User: The target is a Bartonella sulfurtransferase TusA family protein.

Target sequence: MRRLLRRQANHKQRNRSGNYLVVEKSFIYDLCGLKCPLVLLKARKKRHLLPNNITLVILSDDPLAPLDIANYCQHNNYDFKKRLENHIHHLFIIPRQNT

Starting antibody Fv, numbered sequentially along each chain: VH: EVQLVESGGGLVKPGGSLKLSCTASGFTFSTSSMSWVRQTPEKRLEWVAFITSSGSLTYYPDTVKGRFTISRDNAENTLYLQMSSLKSEDTAIYYCARNREQVFEYWGLGTTLTVSS VL: DIQMTQSPSSLSASLGGRVTITCKASQDIDGEVAWYQHKPGKGPRLLIHYTSTLQPGIPSRFSGSGSGRDYSFSISNLEPEDVATYYCLQNPLGFSFGAGTKLELK

This is the structural model for those sequences.
């Protein structure tokens, strides 16, 4: 019943306390056709322009992109998730909510 | 040659529903992200929906979120826009577009939706 | 959301002339600007993306430039087929079009 509405630019996550952190806003950045390091450079610049309440989702067909984006997330203290669907990497750069 | 052919437009009363279709040819539909973009009577262009190549992720502006649903059938090379709770502000020419590098690379000819009493 | 202020709203120019259209973003968009041509009864046509990159098949008399918040689009050696409405697009957060510029011949 909830399948279609769950896809509307929101990618929900549950935190450890049982409340889920709804990623209320996502920005989907389609970089298919580009090669690293250009994929990483564009992802980095875009992340800088986006507010901390927005998940950046990189779409890439470059096999090096998952590694480059994972290293970027680790260095910058972002949460990282990845999925490979239909030969396209979906790379989630998720700002952490800290206090 | 890239072709995008929209259909399903028409006249609907406020609160009504309508489903648009877009048939694609001349490119690999199943690996392309797709969008719907509309032109209002005031000649403004407004993006209204985005879908990834597999259909796993969708994205909408707040103006249509919860009322519009973008979907695709990769076996039939067809993109859809299900619209509900239609308002007079939804009156527009609706274009199907192929996305690349976050721009609308190719566009169809459009199909017209009129929402009027 | 990022606002795009496109200027002018309309302009008239002579064949063989040159015109320039501007878009100003409400914040830095790091070159994420595209330019579209739209003629009645047709779909919009992508001319330029990422500030200055011409799409394949687009004549070099179309050009783009800019940085930060300020971007320009120019047509040189105007031809009759250039009569159209032109739009800028930015995409750092959603997709926002400028209001459009209607180009007419004198």
């Amino acid at each position: 019943m909830r399948r279609l509405l769950r896809r509307q630019a929101n990618h929900k996550q549950r935190n450890r306390s049982g409340n889920y952190l709804v990623v209320e806003k996502s920005f989907i950045y389609d970089l298919c056709g580009l090669k690293c390091p250009l994929v990483l450079l564009k992802a980095r610049k875009k992340r800088h322009l986006l507010p901390n309440n927005i998940t950046l989702v990189i779409l890439s067909d470059d096999p090096l992109a998952p590694l480059d984006i994972a290293n970027y997330c680790q260095h910058n203290n972002y949460d990282f998730k990845k999925r490979l669907e239909n030969h396209i990497h979906h790379l989630f750069i998720i700002p952490r909510q800290n206090t | 040659e890239v072709q995008l052919v929209e259909s399903g437009g028409g006249l609907v009363k406020p609160g009504g529903s309508l489903k648009l279709s877009c048939t694609a040819s001349g490119f690999t539909f199943s690996t392309s992200s797709m969008s719907w973009v509309r032109q209002t009577p005031e000649k403004r262009l407004e993006w209204v929906a985005f879908i990834t190549s597999s259909g796993s992720l969708t994205y909408y502006p707040d103006t249509v979120k919860g009322r519009f649903t973008i979907s695709r059938d990769n076996a039939e090379n067809t993109l859809y826009l299900q619209m509900s709770s239609l308002k007079s502000e939804d009156t527009a020419i609706y274009y199907c577009a192929r996305n690349r590098e976050q721009v609308f690379e190719y566009w169809g000819l459009g199909t017209t939706l009129t929402v009027s009493s | 959301d990022i606002q795009m202020t496109q200027s002018p709203s309309s302009l008239s120019a002579s064949l063989g002339g040159r015109v320039t259209i501007t878009c100003k973003a409400s914040q830095d968009i790091d070159g994420e600007v595209a330019w579209y041509q739209h003629k009645p009864g047709k779909g919009p046509r992508l001319l330029i993306h990422y500030t200055s990159t011409l799409q394949p098949g687009i004549p070099s008399r179309f050009s783009g430039s800019g940085s930060g918040r300020d971007y320009s689009f120019s047509i040189s050696n105007l031809e009759p087929e250039d009569v159209a409405t032109y739009y800028c697009l930015q995409n750092p957060l959603g997709f926002s079009f400028g209001a459009g510029t209607k180009l007419e011949l004198k």

Reply: All outcomes here are predictions, drawn from modelled target–binder complexes rather than measurements.

User: What does heavy-chain S53P + light-chain P92S do in the first round?

Reply: S53 in CDR-H2 grazes target N86 and I88, and P92 in CDR-L3 grazes target F27 and K46. Predicted binding is greatly improved, making this the parent sequence. P53 packs against I88, while S92 hydrogen-bonds to K46 through both backbone and side chain. Either the nonpolar ring or the new hydroxyl could explain the gain.

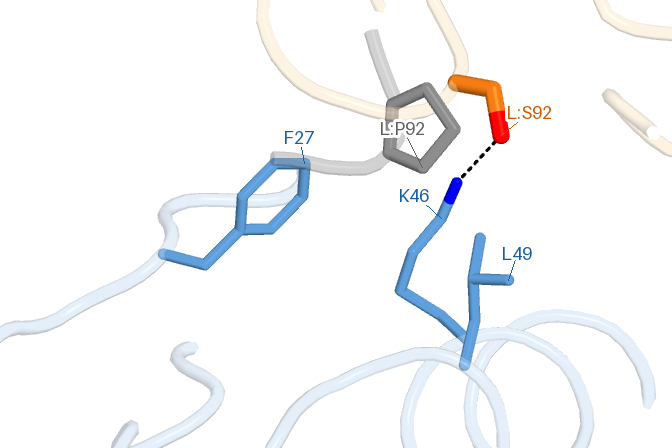
Light-chain P92S near target F27, K46 and L49, with the old side chain gray, the new orange and target residues blue. Throughout, dashed lines are the polar contacts of just the one model drawn; a bond that most other predictions lack is treated as absent in the text.

User: How about heavy-chain P53S + T58V with light-chain L93F?

Reply: P53 rests on target I88, T58 brushes target I28, and L93 sits against target F27. The predicted effect is negative. F93 keeps its partner, but S53 and V58 make little contact, and heavy-chain S33 loses a hydrogen bond to target D30. Undoing the proline packing may contribute.

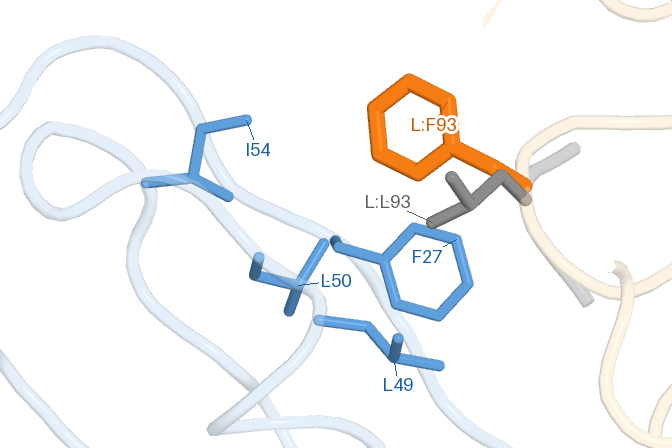
Light-chain L93F beside target F27, L49 and L50.

User: And heavy-chain L57I with light-chain S92V + G94Y?

Reply: L57 in CDR-H2 packs against target I28, S92 bonds to target K46, and G94 skims target F27. This variant comes out behind in the prediction. I57 retains I28 and Y94 packs against target L5 and F27, but V92 has no hydroxyl for K46. The pose shifts, breaking hydrogen bonds to target Y29 and D30, which may outweigh the added packing.

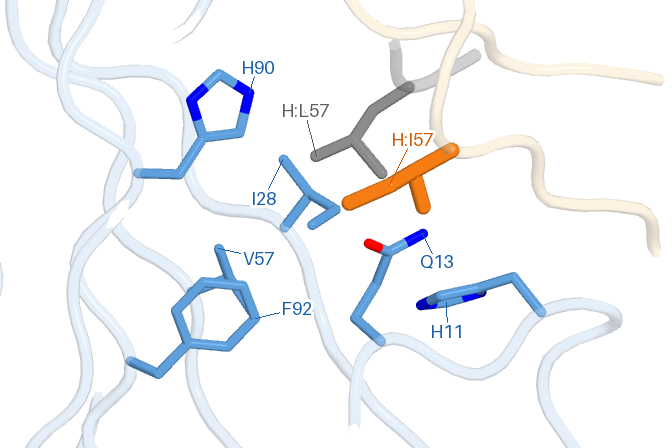
Heavy-chain L57I with target I28, V57 and H90.

User: What about heavy-chain L57F + Q102E with light-chain G94Y?

Reply: L57 and G94 start as before, while Q102 in CDR-H3 lies against target Y29 and hydrogen-bonds to the backbone of target I28 and D30. The modelled interface deteriorates sharply, leaving no reliable pose. Glutamate lacks glutamine's hydrogen-bond donor and brings negative charge near D30, a plausible but unisolated cause.

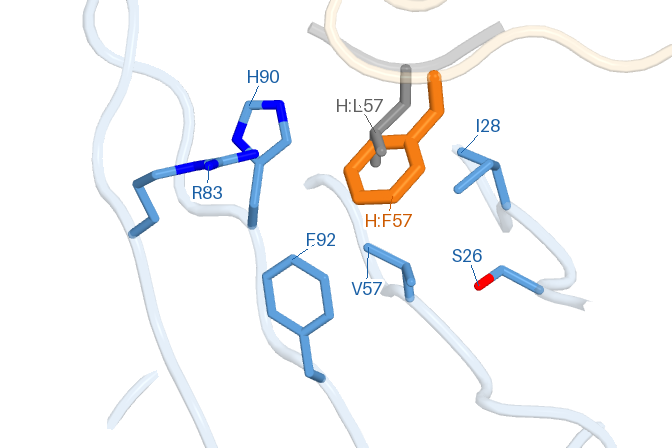
Heavy-chain L57F near target I28, H90 and F92.

User: What if heavy-chain L57V, at that I28 contact, comes alone?

Reply: It is expected to be a much weaker binder. The model cannot place it confidently, so no contacts explain the result. Valine, shorter and branched near the backbone, may fit this spot poorly.

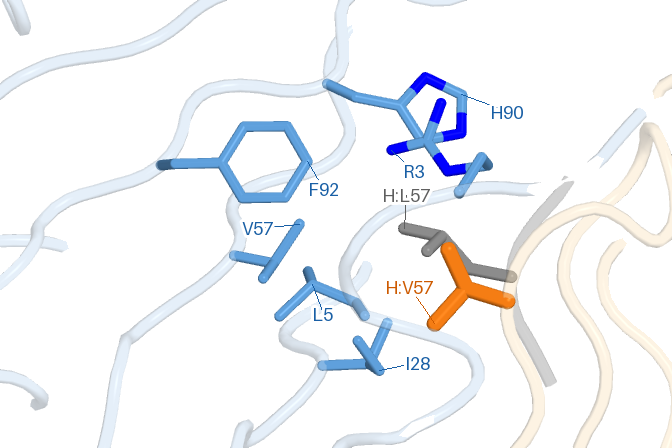
Heavy-chain L57V near target I28, V57 and H90.

User: How does heavy-chain S33G fare?

Reply: S33 in CDR-H1 hydrogen-bonds to target D30. Predicted binding is reduced. Glycine makes no stable contact, suggesting that the small hydroxyl is a useful partner for the carboxylate.

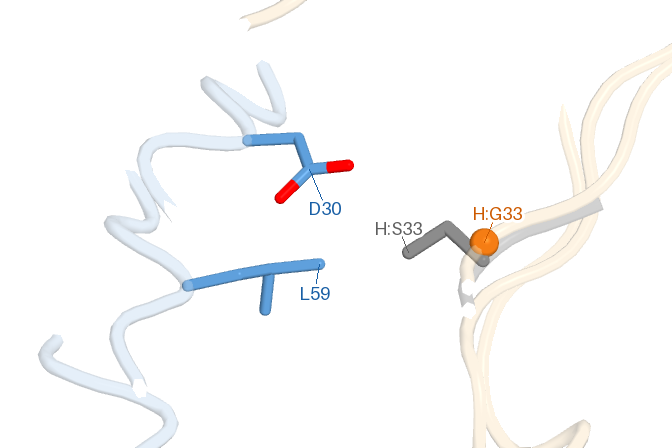
Heavy-chain S33G beside target D30 and L59.

User: And heavy-chain L57Y, again replacing the leucine against target I28?

Reply: The predicted effect is negative. Tyrosine instead hydrogen-bonds to target R83 and packs against target H90, while the pose moves and heavy-chain T52 leaves I28. With both smaller and larger replacements falling behind, leucine's shape seems to suit this site.

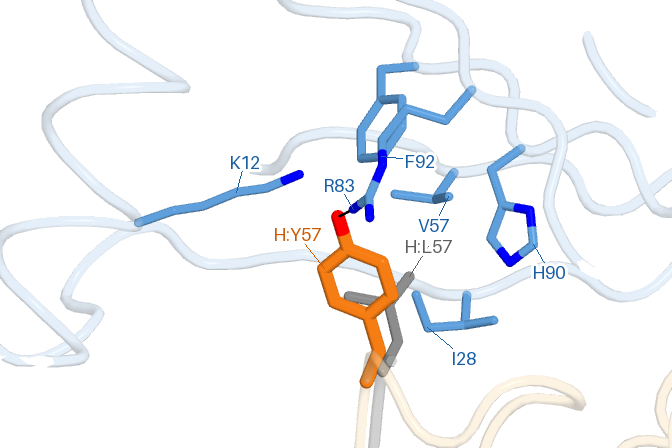
Heavy-chain L57Y with target I28, R83 and H90.

User: What happens with light-chain F95W?

Reply: F95 in CDR-L3 has no lasting target contact. The variant comes out ahead in the prediction and becomes the parent sequence. W95 has none either, but the pose shifts: heavy-chain Y59 hydrogen-bonds to target S26 and packs against target I28, which heavy-chain L57 releases. The effect is probably indirect, perhaps through packing between the antibody's chains.

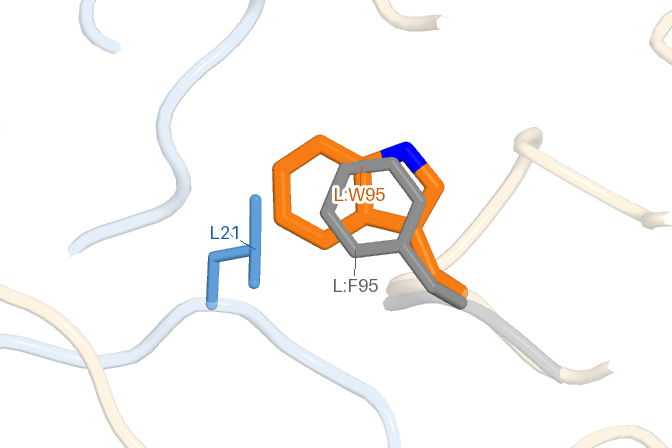
Light-chain F95W near target L21, with the old binder laid onto the new pose.

User: Next is light-chain E32L.

Reply: E32 in CDR-L1 hydrogen-bonds to target Y29 and forms a salt bridge with target K46. Predicted binding is greatly reduced, and no dependable pose emerges. Leucine can make neither interaction, which likely explains the loss.

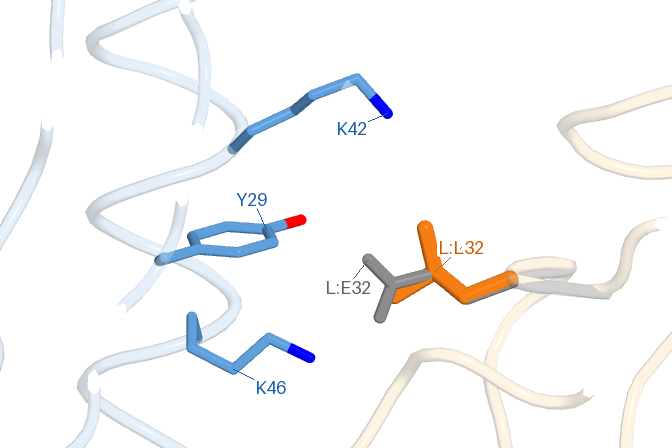
Light-chain E32L, laid onto the earlier design's pose, with target Y29, K42 and K46.

User: What about heavy-chain Y59F + N99K with light-chain L93M?

Reply: Y59 holds target S26 and I28, N99 in CDR-H3 grazes target D30, and L93 rests on target F27. The modelled interface deteriorates badly. F59 keeps only I28, K99 forms no salt bridge, and M93 moves to target L50. In the shifted pose, heavy-chain Q102 loses a hydrogen bond to the D30 backbone, possibly because lysine crowds the loop, though no mutation is isolated.

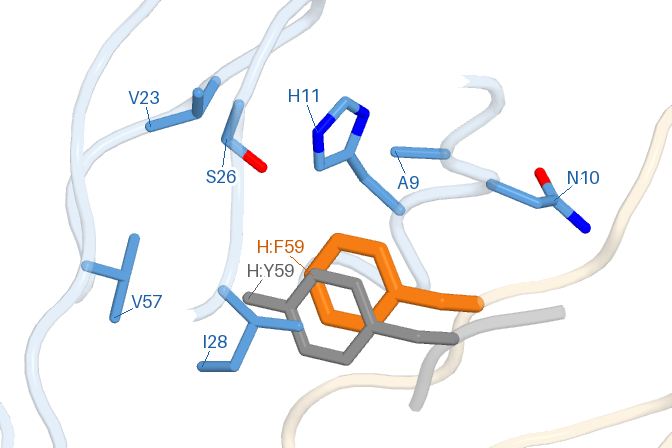
Heavy-chain Y59F near target S26, I28 and V57.

User: And heavy-chain L57F + R100Y with light-chain D30L?

Reply: L57 now only brushes target V57 and H90, and R100 brushes target D30, C32 and G33. Light-chain D30 forms a salt bridge with target K45. This variant falls far behind in the prediction. The pose changes, with F57 against target I28 and F92, Y100 against G33, and L30 against target L49. These nonpolar contacts may be poor compensation for the salt bridge.

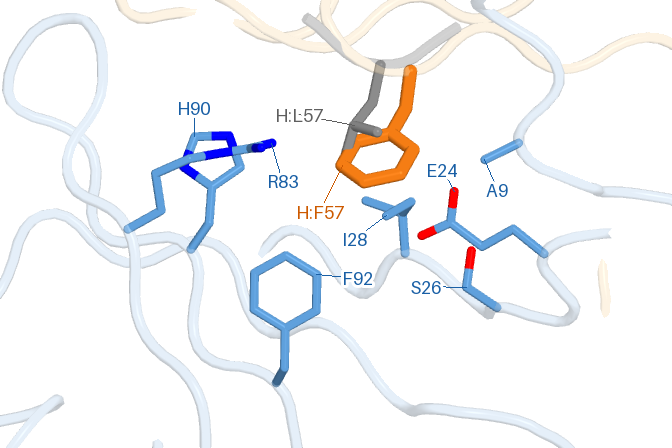
Heavy-chain L57F with target I28, H90 and F92.

User: How does heavy-chain Y59F do with light-chain L93Y?

Reply: Again, Y59 contacts target S26 and I28, and L93 contacts target F27. Predicted binding is essentially unchanged, so the parent sequence stays. F59 packs against both its partners without the hydrogen bond, and Y93 covers F27 and target L50. The Y59 hydroxyl looks dispensable, unless the extra packing offsets its loss.

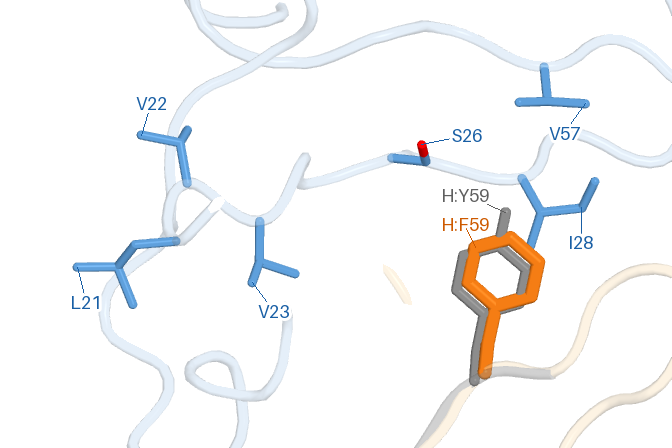
Heavy-chain Y59F beside target V23, S26 and I28.

User: What of heavy-chain S33K + F50Y with light-chain L93R?

Reply: S33 now lightly touches target D30 and L59, F50 in CDR-H2 packs against target I28, and L93 against target F27. A much weaker binder is expected. K33 gains a salt bridge with D30 and Y50 keeps I28, but R93 hardly reaches F27, and the pose shift pulls heavy-chain T31 off target I88. Arginine may suit the hydrophobic patch poorly, or lysine may be too long.

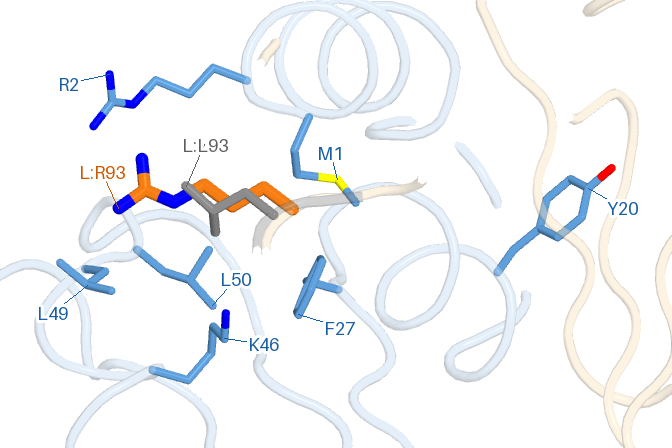
Light-chain L93R near target F27, L49 and L50.

User: And heavy-chain E101M + V103L with light-chain W95Y?

Reply: E101 in CDR-H3 lies against target L34, while V103 and W95 have no persistent target contact. Predicted binding is reduced. M101 keeps L34, L103 stays clear, and Y95 grazes target R7 in an altered pose. The contacts give no clear reason, though losing the previously helpful tryptophan may matter.

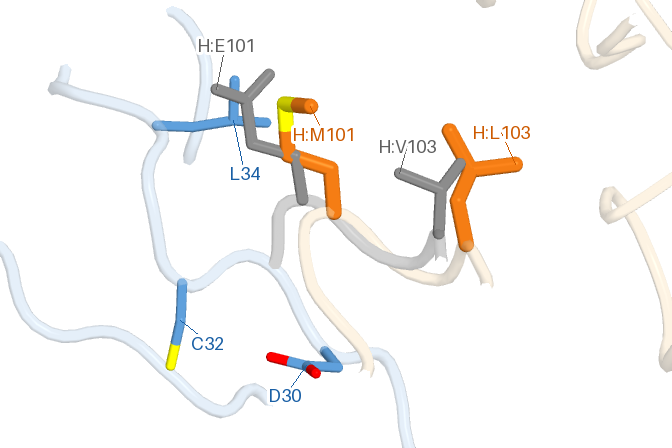
Heavy-chain E101M + V103L near target D30, C32 and L34.

User: What about heavy-chain T58I + E101M + E105Q?

Reply: Only E101 has a steady contact, with target L34. The modelled interface improves, and this becomes the parent sequence. M101 packs against target G33 and L34 and makes a backbone-to-backbone hydrogen bond with target C32. I58 skims target R7, Q105 makes no stable contact, and the shifted pose brings heavy-chain T31 onto target H87. Methionine plausibly suits this nonpolar loop, but it also appeared in the previous round, so it cannot take sole credit.

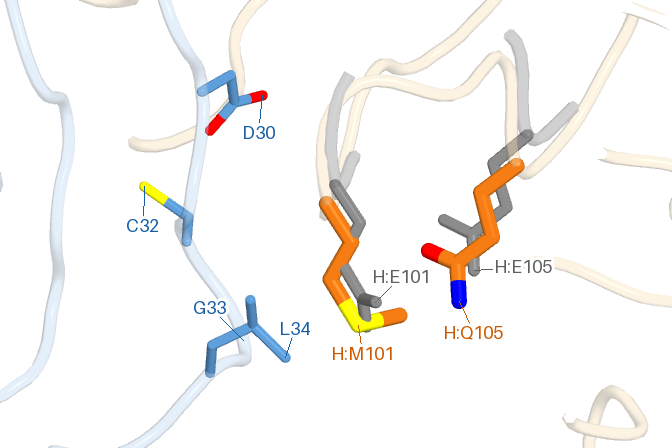
Heavy-chain E101M + E105Q with target C32, G33 and L34.

User: How does heavy-chain T31I + S56Q turn out?

Reply: T31 in CDR-H1 packs against target H87 and I88, and S56 in CDR-H2 hydrogen-bonds to target E85. The predicted effect is strongly negative. I31 keeps only I88, and Q56 bonds to target R83 instead of E85. Both sites may need small polar side chains, though their effects cannot be separated.

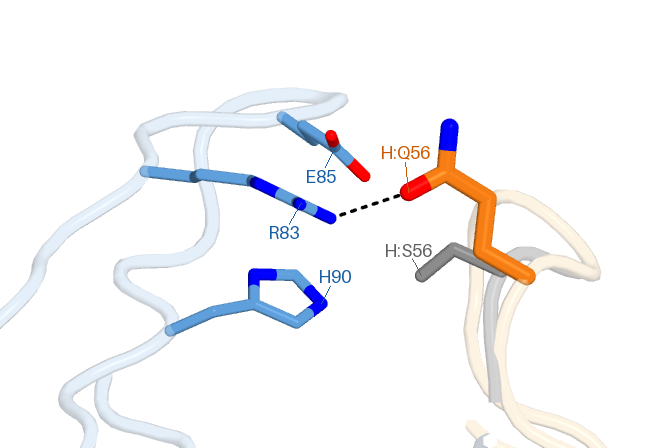
Heavy-chain S56Q with target R83, E85 and H90.

User: Which design is best overall, and what does this target want?

Reply: The best carries heavy-chain S53P + T58I + E101M + E105Q and light-chain P92S + F95W. Its modelled interface is confident, and its predicted binding is far better than the start's.

Final sequence: VH: EVQLVESGGGLVKPGGSLKLSCTASGFTFSTSSMSWVRQTPEKRLEWVAFITPSGSLIYYPDTVKGRFTISRDNAENTLYLQMSSLKSEDTAIYYCARNRMQVFQYWGLGTTLTVSS VL: DIQMTQSPSSLSASLGGRVTITCKASQDIDGEVAWYQHKPGKGPRLLIHYTSTLQPGIPSRFSGSGSGRDYSFSISNLEPEDVATYYCLQNSLGWSFGAGTKLELK

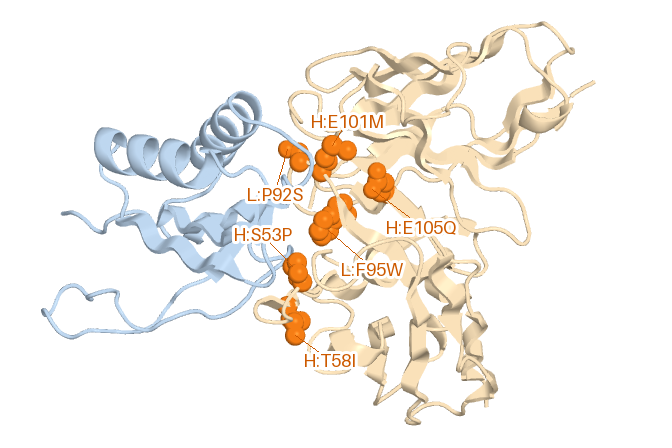
The whole final complex, with the target pale blue, the binder pale orange and side chains differing from the start as orange spheres.

The predictions favor polar partners for the target's helical lysines: acidic light-chain D30 for K45, and light-chain E32 and S92 for K46, with E32 the best supported. Heavy-chain Q102 supplies an amide to the backbone of target I28 and D30, heavy-chain R100 pairs with target D61, and heavy-chain S54 and S56 offer hydroxyls to target E85.

Around these, they favor fitted hydrophobic packing: heavy-chain F50 and Y59 on target I28, heavy-chain T31 and P53 on target I88, heavy-chain M101 on target G33 and L34, and light-chain L93 on target F27 and L49. Heavy-chain S33 and L57 and light-chain W95 are worth keeping despite little direct contact.

They disfavor replacing the light-chain acids with leucine and, less certainly because those mutations came in groups, adding charge at heavy-chain 33, 99 or 102 or light-chain 93, or enlarging heavy-chain S56.